# Editing a minibinder against IS1 transposase

The starting design is a 67-residue, three-helix minibinder set against a largely helical surface of the bacterial IS1 transposase. All structures and outcomes here are computed from models, not measured.

Target sequence: MDLIDLLLLERIALAAIVRVTGVSERWLQDYVNQKYDTVPQYIDVKKKEKGRLTIQCDEIWSFVGNKENKQWIWLALDDDSREVVGAFVGSRDMEGAKSLLPVYRQCAICYTDFWTAYAGIIPSKRHRPVGKESGKTSHIERFNCTMRQRISRLVRKTLSFSKKIENHIGAVWYFIHHYNAFAGLPV

Starting design: SRRERDAANAFYAYAPILADIGQPIMTDEEIVEAVRKLAEELGVSERITERYERKLRAVLERRRRAQ

The predicted pose of the binder on its target:
């Protein structure tokens, strides 16, 4: 029931794009695949003065088809601007968590959940592990929910998805870059 | 309602793609009108459409100045 309704909305959206731009559905599919293939898989961290960067960090996992095709996504979101200032997509290990060290070095305060890997990497002076009831990670929690919903639409059926992990990774990075370009547009 | 949320999520997923396709071949106003038509076809509220339109215009202006 809900899946059928979601697929209908996707078909309406694709038909509208074809109608208003004049491109074919095949061209549109190829265009999106090329975007996923070429999108930068990094964020240029903007410099901020010391003591002005408060971030929220979280990790989620996402997958294509089954759990064996999963990717872990670590995110750092600027508490003030709501921009994603750091991201890593890959395996769940200390190397993934360490990839965000440049962001941690710039922040004054870093709010996270209680995942033990954060304690091993984020300097204790800057690290604020908190429970969800604190509200201090509410923005990244909302971001994660939104990303999961939108990514599933973009990679499922309509735009060429062959259940390849590379397309999933590209869709994640495409979403992050567009989110930042739109300055945290609401869901 | 769930239906309204689903329509908004679909709009937010596909509107950026429409804008990206339009930018080299459409004026900013044509892109905005195309995005508004997408919102209408998906059943997205005018409030959501107007909020997105304002942000879209800012993004389009910034991109053209960078060219």
């Amino acid at each position: 029931m809900d899946l059928i309704d979601l697929l209908l909305l996707e078909r309406i959206a694709l038909a509208a794009i074809v109608r208003v731009t004049g491109v074919s559905e095949r061209w549109l599919q190829d265009y999106v695949n090329q975007k996923y293939d070429t999108v930068p898989q990094y964020i240029d961290v903007k410099k901020k003065e010391k003591g002005r960067l408060t971030i929220q960090c979280d990790e989620i996992w996402s997958f294509v088809g089954n759990k064996e095709n999963k990717q872990w996504i670590w995110l750092a979101l600027d508490d003030d601007s709501r921009e994603v200032v750091g991201a890593f997509v890959g395996s769940r290990d200390m190397e993934g968590a360490k990839s965000l060290l440049p962001v941690y070095r710039q922040c004054a305060i870093c709010y996270t959940d209680f995942w033990t890997a954060y304690a091993g990497i984020i300097p204790s002076k800057r690290h604020r592990p908190v429970g969800k009831e604190s509200g201090k990670t509410s923005h990244i929690e909302r971001f994660n929910c939104t990303m999961r919903q939108r990514i599933s639409r973009l990679v499922r059926k309509t735009l060429s998805f062959s259940k390849k992990i590379e397309n999933h990774i590209g869709a994640v990075w495409y979403f992050i870059h567009h989110y930042n370009a739109f300055a945290g547009l609401p869901v | 309602s769930r239906r309204e949320r689903d329509a908004a999520n679909a709009f937010y997923a596909y509107a950026p793609i429409l804008a990206d396709i339009g930018q080299p071949i459409m004026t900013d106003e044509e892109i905005v009108e195309a995005v508004r038509k997408l919102a209408e076809e998906l059943g997205v509220s005018e409030r959501i459409t107007e909020r997105y339109e304002r942000k879209l215009r800012a993004v389009l202006e910034r991109r053209r100045r960078a060219q």

Helix 1 makes most of the contacts, running from target Asp2 past Arg153 to Trp27 and Tyr31. Helix 2 lies along the target's Leu9 to Val20 stretch, and helix 3 meets target Phe182 and Leu185. Each variant is made from, and compared with, the best design so far, called the baseline.

## 1. D20T and I21R

What's the predicted binding verdict on D20T with I21R?

Unfavorable: much weaker predicted binding, so the baseline stays. In helix 1, binder Asp20 hydrogen-bonds to target Tyr174 and His178, while binder Ile21 nestles against target Thr21, Trp27 and Tyr31. The variant cannot be placed reliably, so its contacts are unknown. Threonine may fall short of those bonds, and arginine brings charge to a largely aromatic patch.

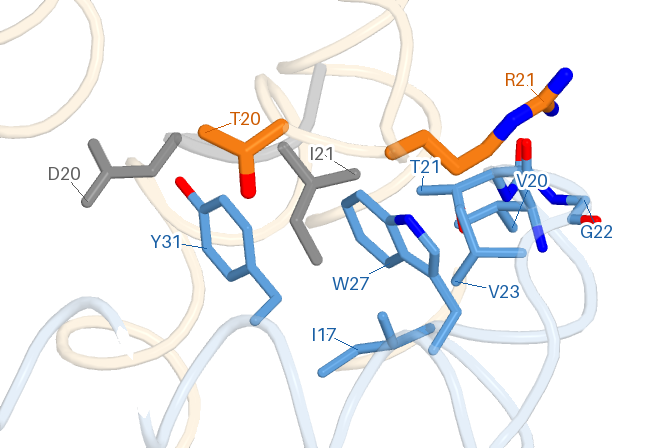
I21R and D20T overlaid on the baseline pose near target Thr21, Trp27 and Tyr31, with old side chains gray, new ones orange and target residues blue. Throughout, dashed lines are the polar contacts of just the one model drawn; some don't hold up in repeat predictions, and the text doesn't count them.

## 2. R2W and Y52H

Suppose R2W and Y52H were present. Would the design be a poorer binder in the model?

Yes, a far poorer one, and both edits are dropped. Binder Arg2 forms a salt bridge with target Asp2, and binder Tyr52, in helix 3, rests on target Phe182 and Leu185. No dependable pose emerges. Histidine is smaller and more polar than tyrosine and may cover that hydrophobic surface poorly, though the tryptophan could also be responsible.

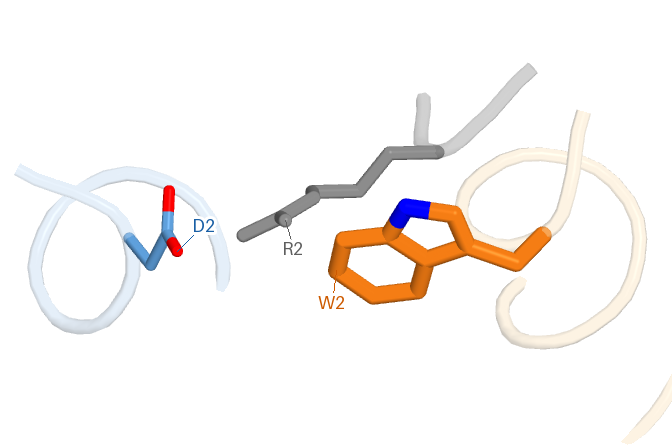
R2W overlaid on the baseline pose beside target Asp2.

## 3. I21M and Y52L

Would you expect I21M and Y52L to help the binder engage the target?

No, they should greatly hinder engagement, leaving the baseline in place. The model cannot settle on a bound arrangement. Both replacements are hydrophobic, so shape may matter: methionine is longer and floppier than the isoleucine beside target Trp27, and leucine lacks the ring that meets target Phe182.

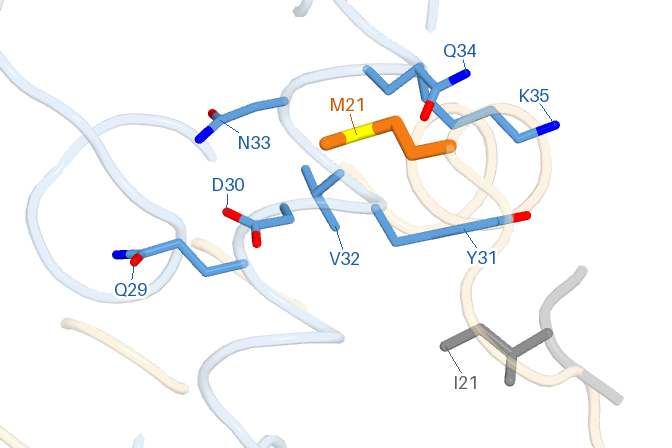
I21M overlaid on the baseline pose near target Tyr31, Val32 and Lys35.

## 4. I17K and R62K

Are I17K and R62K predicted to make the binder stick better?

No, predicted binding is far worse, and neither is kept. Binder Ile17, in helix 1, touches target Val32 and Tyr174. Binder Arg62, in helix 3, hydrogen-bonds to the backbone of target Ala181. The variant's placement is uncertain, but burying a lysine at position 17 seems costlier than swapping one positive residue for another.

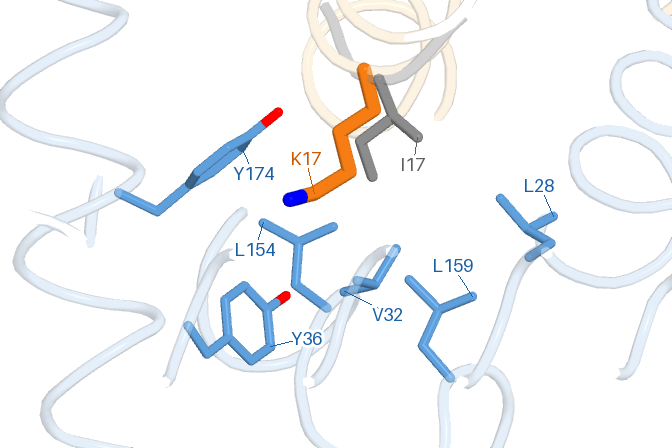
I17K overlaid on the baseline pose among target Val32, Leu154 and Tyr174.

## 5. Y12L and I21V

Do Y12L and I21V weaken predicted binding?

No, it looks essentially unaffected, so the baseline stands. In helix 1, binder Leu12 keeps tyrosine's contact with target Arg150 and trades target Pro186 for Leu185 and Val187. Binder Val21 reaches the same partners as isoleucine. New hydrogen bonds, from binder Tyr52 to target His178 and binder Lys55 to the target Phe182 backbone, bring no clear net gain.

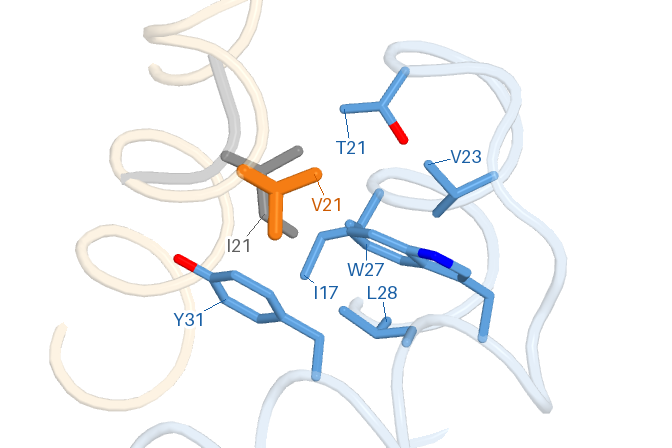
I21V beside target Thr21, Trp27 and Tyr31.

## 6. A13E and I17N

How does predicted binding fare with A13E and I17N?

Unfavorably: it is much weaker, and the edits are discarded. Binder Ala13 sits against target Leu154, one helical turn from binder Ile17. No trustworthy pose results. Glutamate and asparagine put polar groups on this hydrophobic face, probably giving up water without finding partners to replace it.

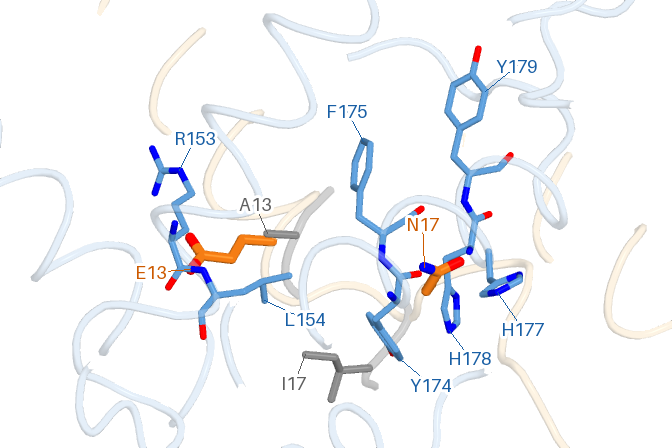
I17N and A13E overlaid on the baseline pose near target Arg153, Leu154 and Tyr174.

## 7. E41K and L42Y

Suppose helix 2 carried E41K and L42Y. Would the modeled binder be poorer?

Yes, far poorer, so the baseline is unchanged. Binder Glu41 forms a salt bridge with target Arg19, and binder Leu42 fits against target Leu9, Ile12 and Ala13. The variant has no well-defined placement. Lysine could repel the arginine, and tyrosine may be too bulky for leucine's spot.

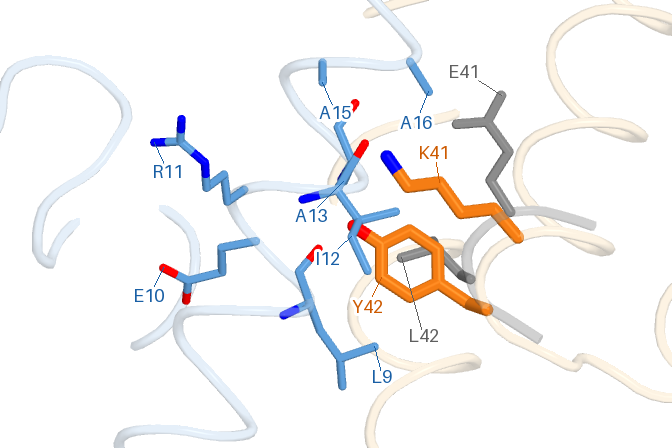
L42Y and E41K overlaid on the baseline pose near target Leu9, Ile12 and Ala13.

## 8. I21V and L38A

Would you expect I21V with L38A to help engagement?

No, the pair should hinder it and is not kept. Binder Leu38, in helix 2, leans on target Ala13, and the variant's pose is unreliable. Since valine at position 21 is tolerated in variant 5, suspicion falls on the alanine, which may leave a gap at the interface or between the binder's helices.

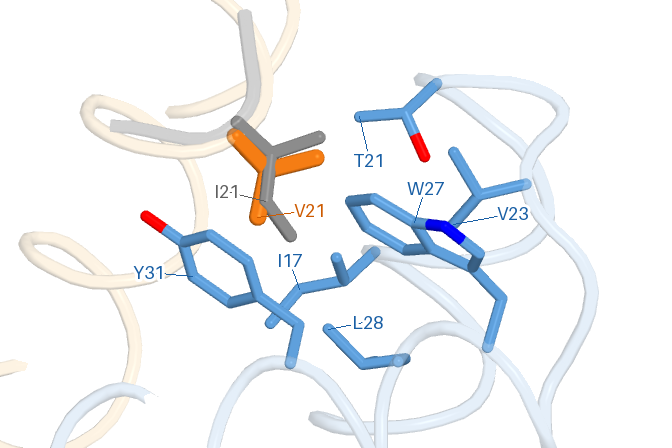
I21V near target Val23, Trp27 and Tyr31.

## 9. I21V and A58I

Does I21V with A58I make the binder stick better in the model?

Yes, predicted binding improves greatly, and this becomes the baseline. In helix 3, binder Ala58 has no steady target contact, whereas isoleucine reaches target Leu185 and Pro186. Binder Val21 keeps its partners and adds target Val23. Binder Ala13, Ile17 and Asp20 also gain contacts with target Arg153, Leu159 and Tyr31, respectively, while binder Tyr14 loses target Leu14. The added hydrophobic coverage at position 58 is a plausible cause, though neither edit is tested alone.

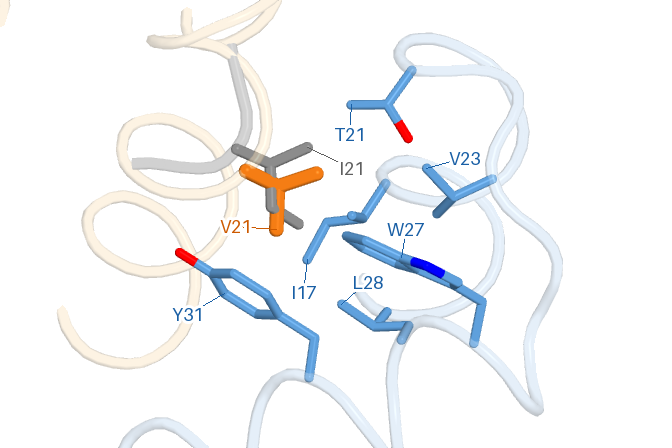
I21V among target Thr21, Val23, Trp27 and Tyr31.

## 10. D6T and L38G

Are D6T and L38G expected to weaken binding?

Yes, severely, so neither carries forward. In this baseline, binder Asp6, in helix 1, touches target Leu6, and binder Leu38 still meets target Ala13. The model finds no convincing pose. Threonine removes a negative charge near target Arg153. Glycine removes leucine's side chain and may loosen helix 2, echoing variant 8.

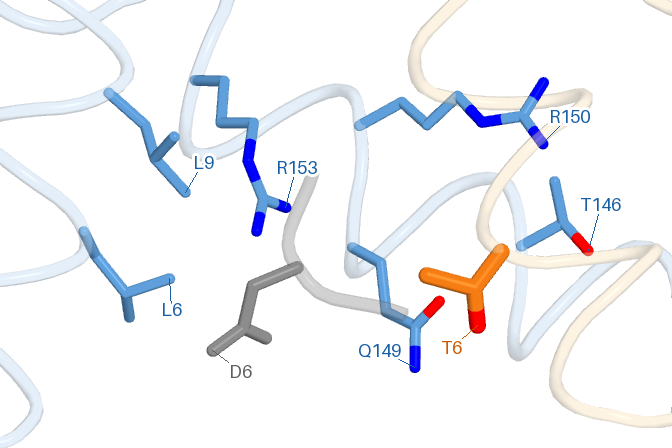
D6T overlaid on the baseline pose near target Leu6 and Arg153.

## 11. K37E and L42K

What's the model's binding verdict on K37E with L42K?

Unfavorable: much weaker predicted binding, and the baseline holds. Binder Lys37, in helix 2, only grazes target Val20, while binder Leu42 covers target Leu9, Ile12 and Ala13. With no reliable pose to inspect, a charge on that nonpolar patch seems the likelier problem.

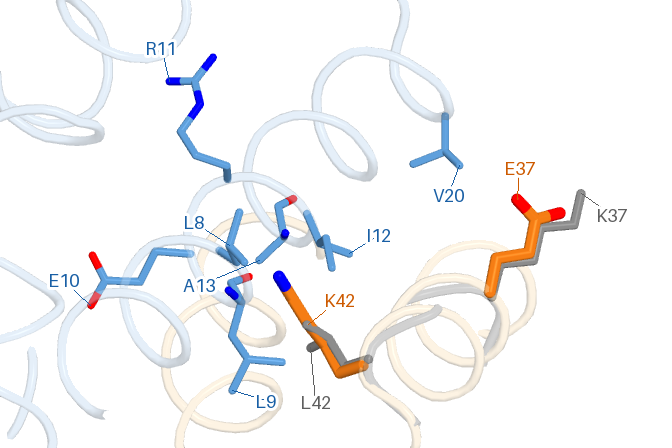
L42K and K37E overlaid on the baseline pose near target Leu9, Ile12 and Val20.

## 12. V21N and M26Y

Suppose V21N and M26Y were introduced. Would the predicted binder be poorer?

Yes, by a wide margin, and both are set aside. Binder Val21 sits by target Trp27 and Tyr31, and binder Met26, in a loop, brushes target Val20 and Thr21. The variant's position is unresolved. Asparagine is near valine's size but polar, which probably suits the aromatic patch badly, and tyrosine may crowd the loop.

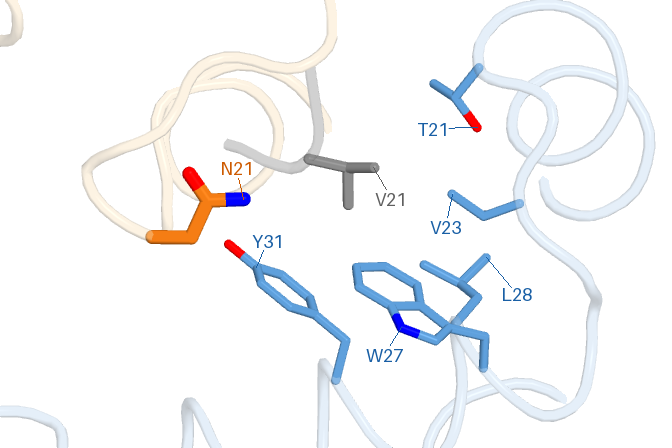
V21N overlaid on the baseline pose beside target Val23, Trp27 and Tyr31.

## 13. D6E and Y12G

Would you expect D6E and Y12G to help engagement?

Yes, they should help, and the variant becomes the baseline. Binder Glu6 keeps the contact with target Leu6 and restores a salt bridge to target Arg153 that Asp6 makes at the start but lacks after variant 9. Binder Gly12 only skims target Arg150, where tyrosine rested. Binder Asn9, Ala10 and Ala13 gain contacts with target Gln149, Arg153 and Arg150, respectively. Glutamate's longer reach may help, and losing the ring may let helix 1 settle closer.

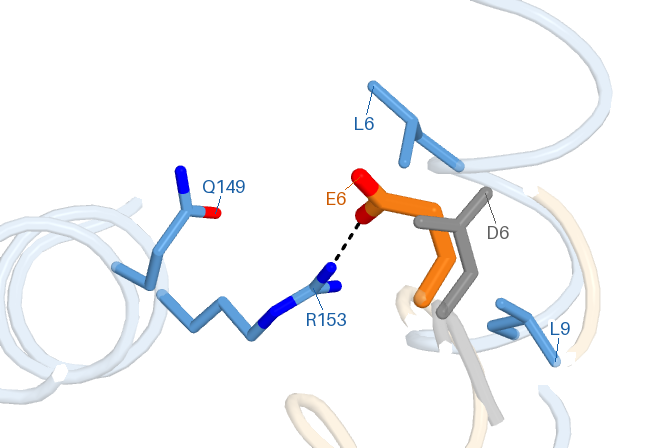
D6E near target Leu6, Gln149 and Arg153.

## 14. P16A and Y52R

Are P16A and Y52R predicted to make the binder stick better?

No, predicted binding is far worse, so the baseline remains. Binder Pro16, in helix 1, touches target His178 and makes a backbone hydrogen bond to target Tyr174. Binder Tyr52 lies against target Phe182. The variant cannot be positioned with confidence. Alanine may alter the helix's local shape, and arginine, like histidine and leucine earlier, may be a poor substitute for tyrosine's ring.

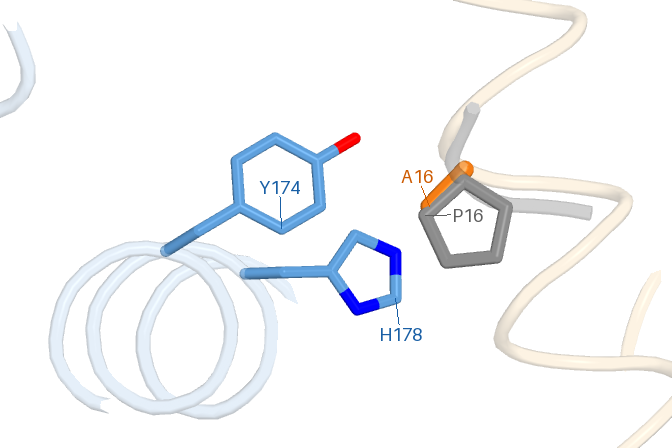
P16A overlaid on the baseline pose beside target Tyr174 and His178.

## 15. A10M and Y14F

Do A10M and Y14F weaken modeled binding?

Yes, they do, and they are not retained. In helix 1, binder Met10 keeps alanine's contact with target Arg153 and adds target Leu9 and Glu10. Binder Phe14 holds target Ala13 and Ile17 and gains Leu14, but loses tyrosine's contacts with target Glu10 and Leu159. Binder Pro16 gains a contact with target Tyr174, while binder Glu6, Ala13 and Ile17 lose theirs with target Leu6, Arg153 and Leu154, respectively. Methionine's bulk or the missing hydroxyl may shift the helix.

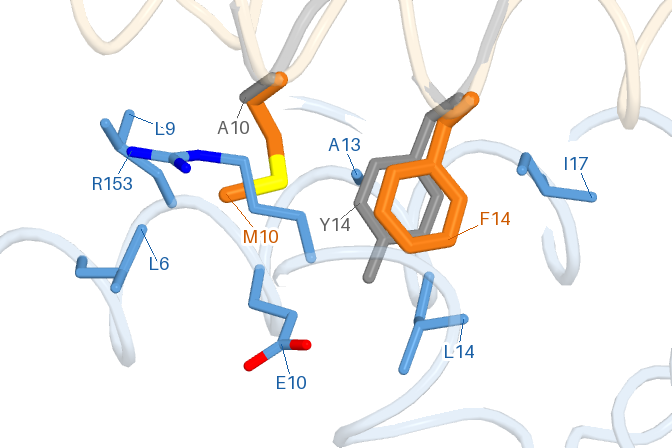
Y14F and A10M near target Glu10, Ile17 and Arg153.

## 16. R2E and A34G

What's the predicted binding verdict on R2E with A34G?

Favorable: stronger predicted binding, so both edits are kept. Binder Arg2 now touches target Met1, and glutamate preserves that contact while adding a hydrogen bond to its backbone. In helix 2, binder Gly34 only brushes target Val20, against which alanine sat. Binder Met26 gains a steady contact with target Thr21, and binder Ala13 loses target Arg150. The new hydrogen bond may contribute, but these small shifts do not fully explain the gain.

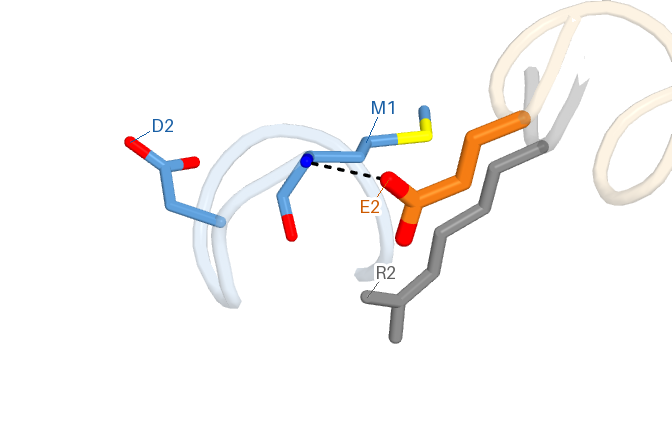
R2E beside target Met1 and Asp2.

## What this target wants from a binder

Variant 16 is the best design overall, carrying R2E, D6E, Y12G, I21V, A34G and A58I. Its modeled interface is confident, and its predicted binding is far stronger than the starting design's.

Final design: SEREREAANAFGAYAPILADVGQPIMTDEEIVEGVRKLAEELGVSERITERYERKLRIVLERRRRAQ

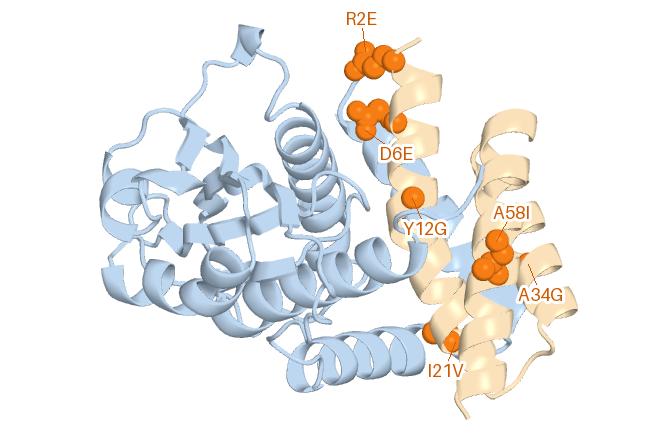
The final complex, with the target pale blue, the binder pale orange and side chains that differ from the start as orange spheres.

The predictions favor a binder with well-fitted hydrophobic side chains on each helix, although paired edits make individual preferences inferences. Helix 1 uses Ile17 against target Leu154, Leu159 and Tyr174, and a compact, branched residue at position 21 against target Trp27 and Tyr31. Helix 2 needs leucine-like bulk at positions 38 and 42, around target Ala13. Helix 3 covers target Phe182 to Pro186 with Tyr52 and Ile58.

Around these, the models favor acidic side chains: binder Glu2 at the target Met1 backbone, Glu6 facing target Arg153, Asp20 at target Tyr174 and Glu41 facing target Arg19. They also favor keeping binder Ala10 and Ala13 small and retaining Tyr14 and Pro16, while glycine is accepted at positions 12 and 34.

The predictions argue against charged or polar side chains at binder positions 13, 17, 21 and 42, against shrinking Leu38, and against replacing Tyr52.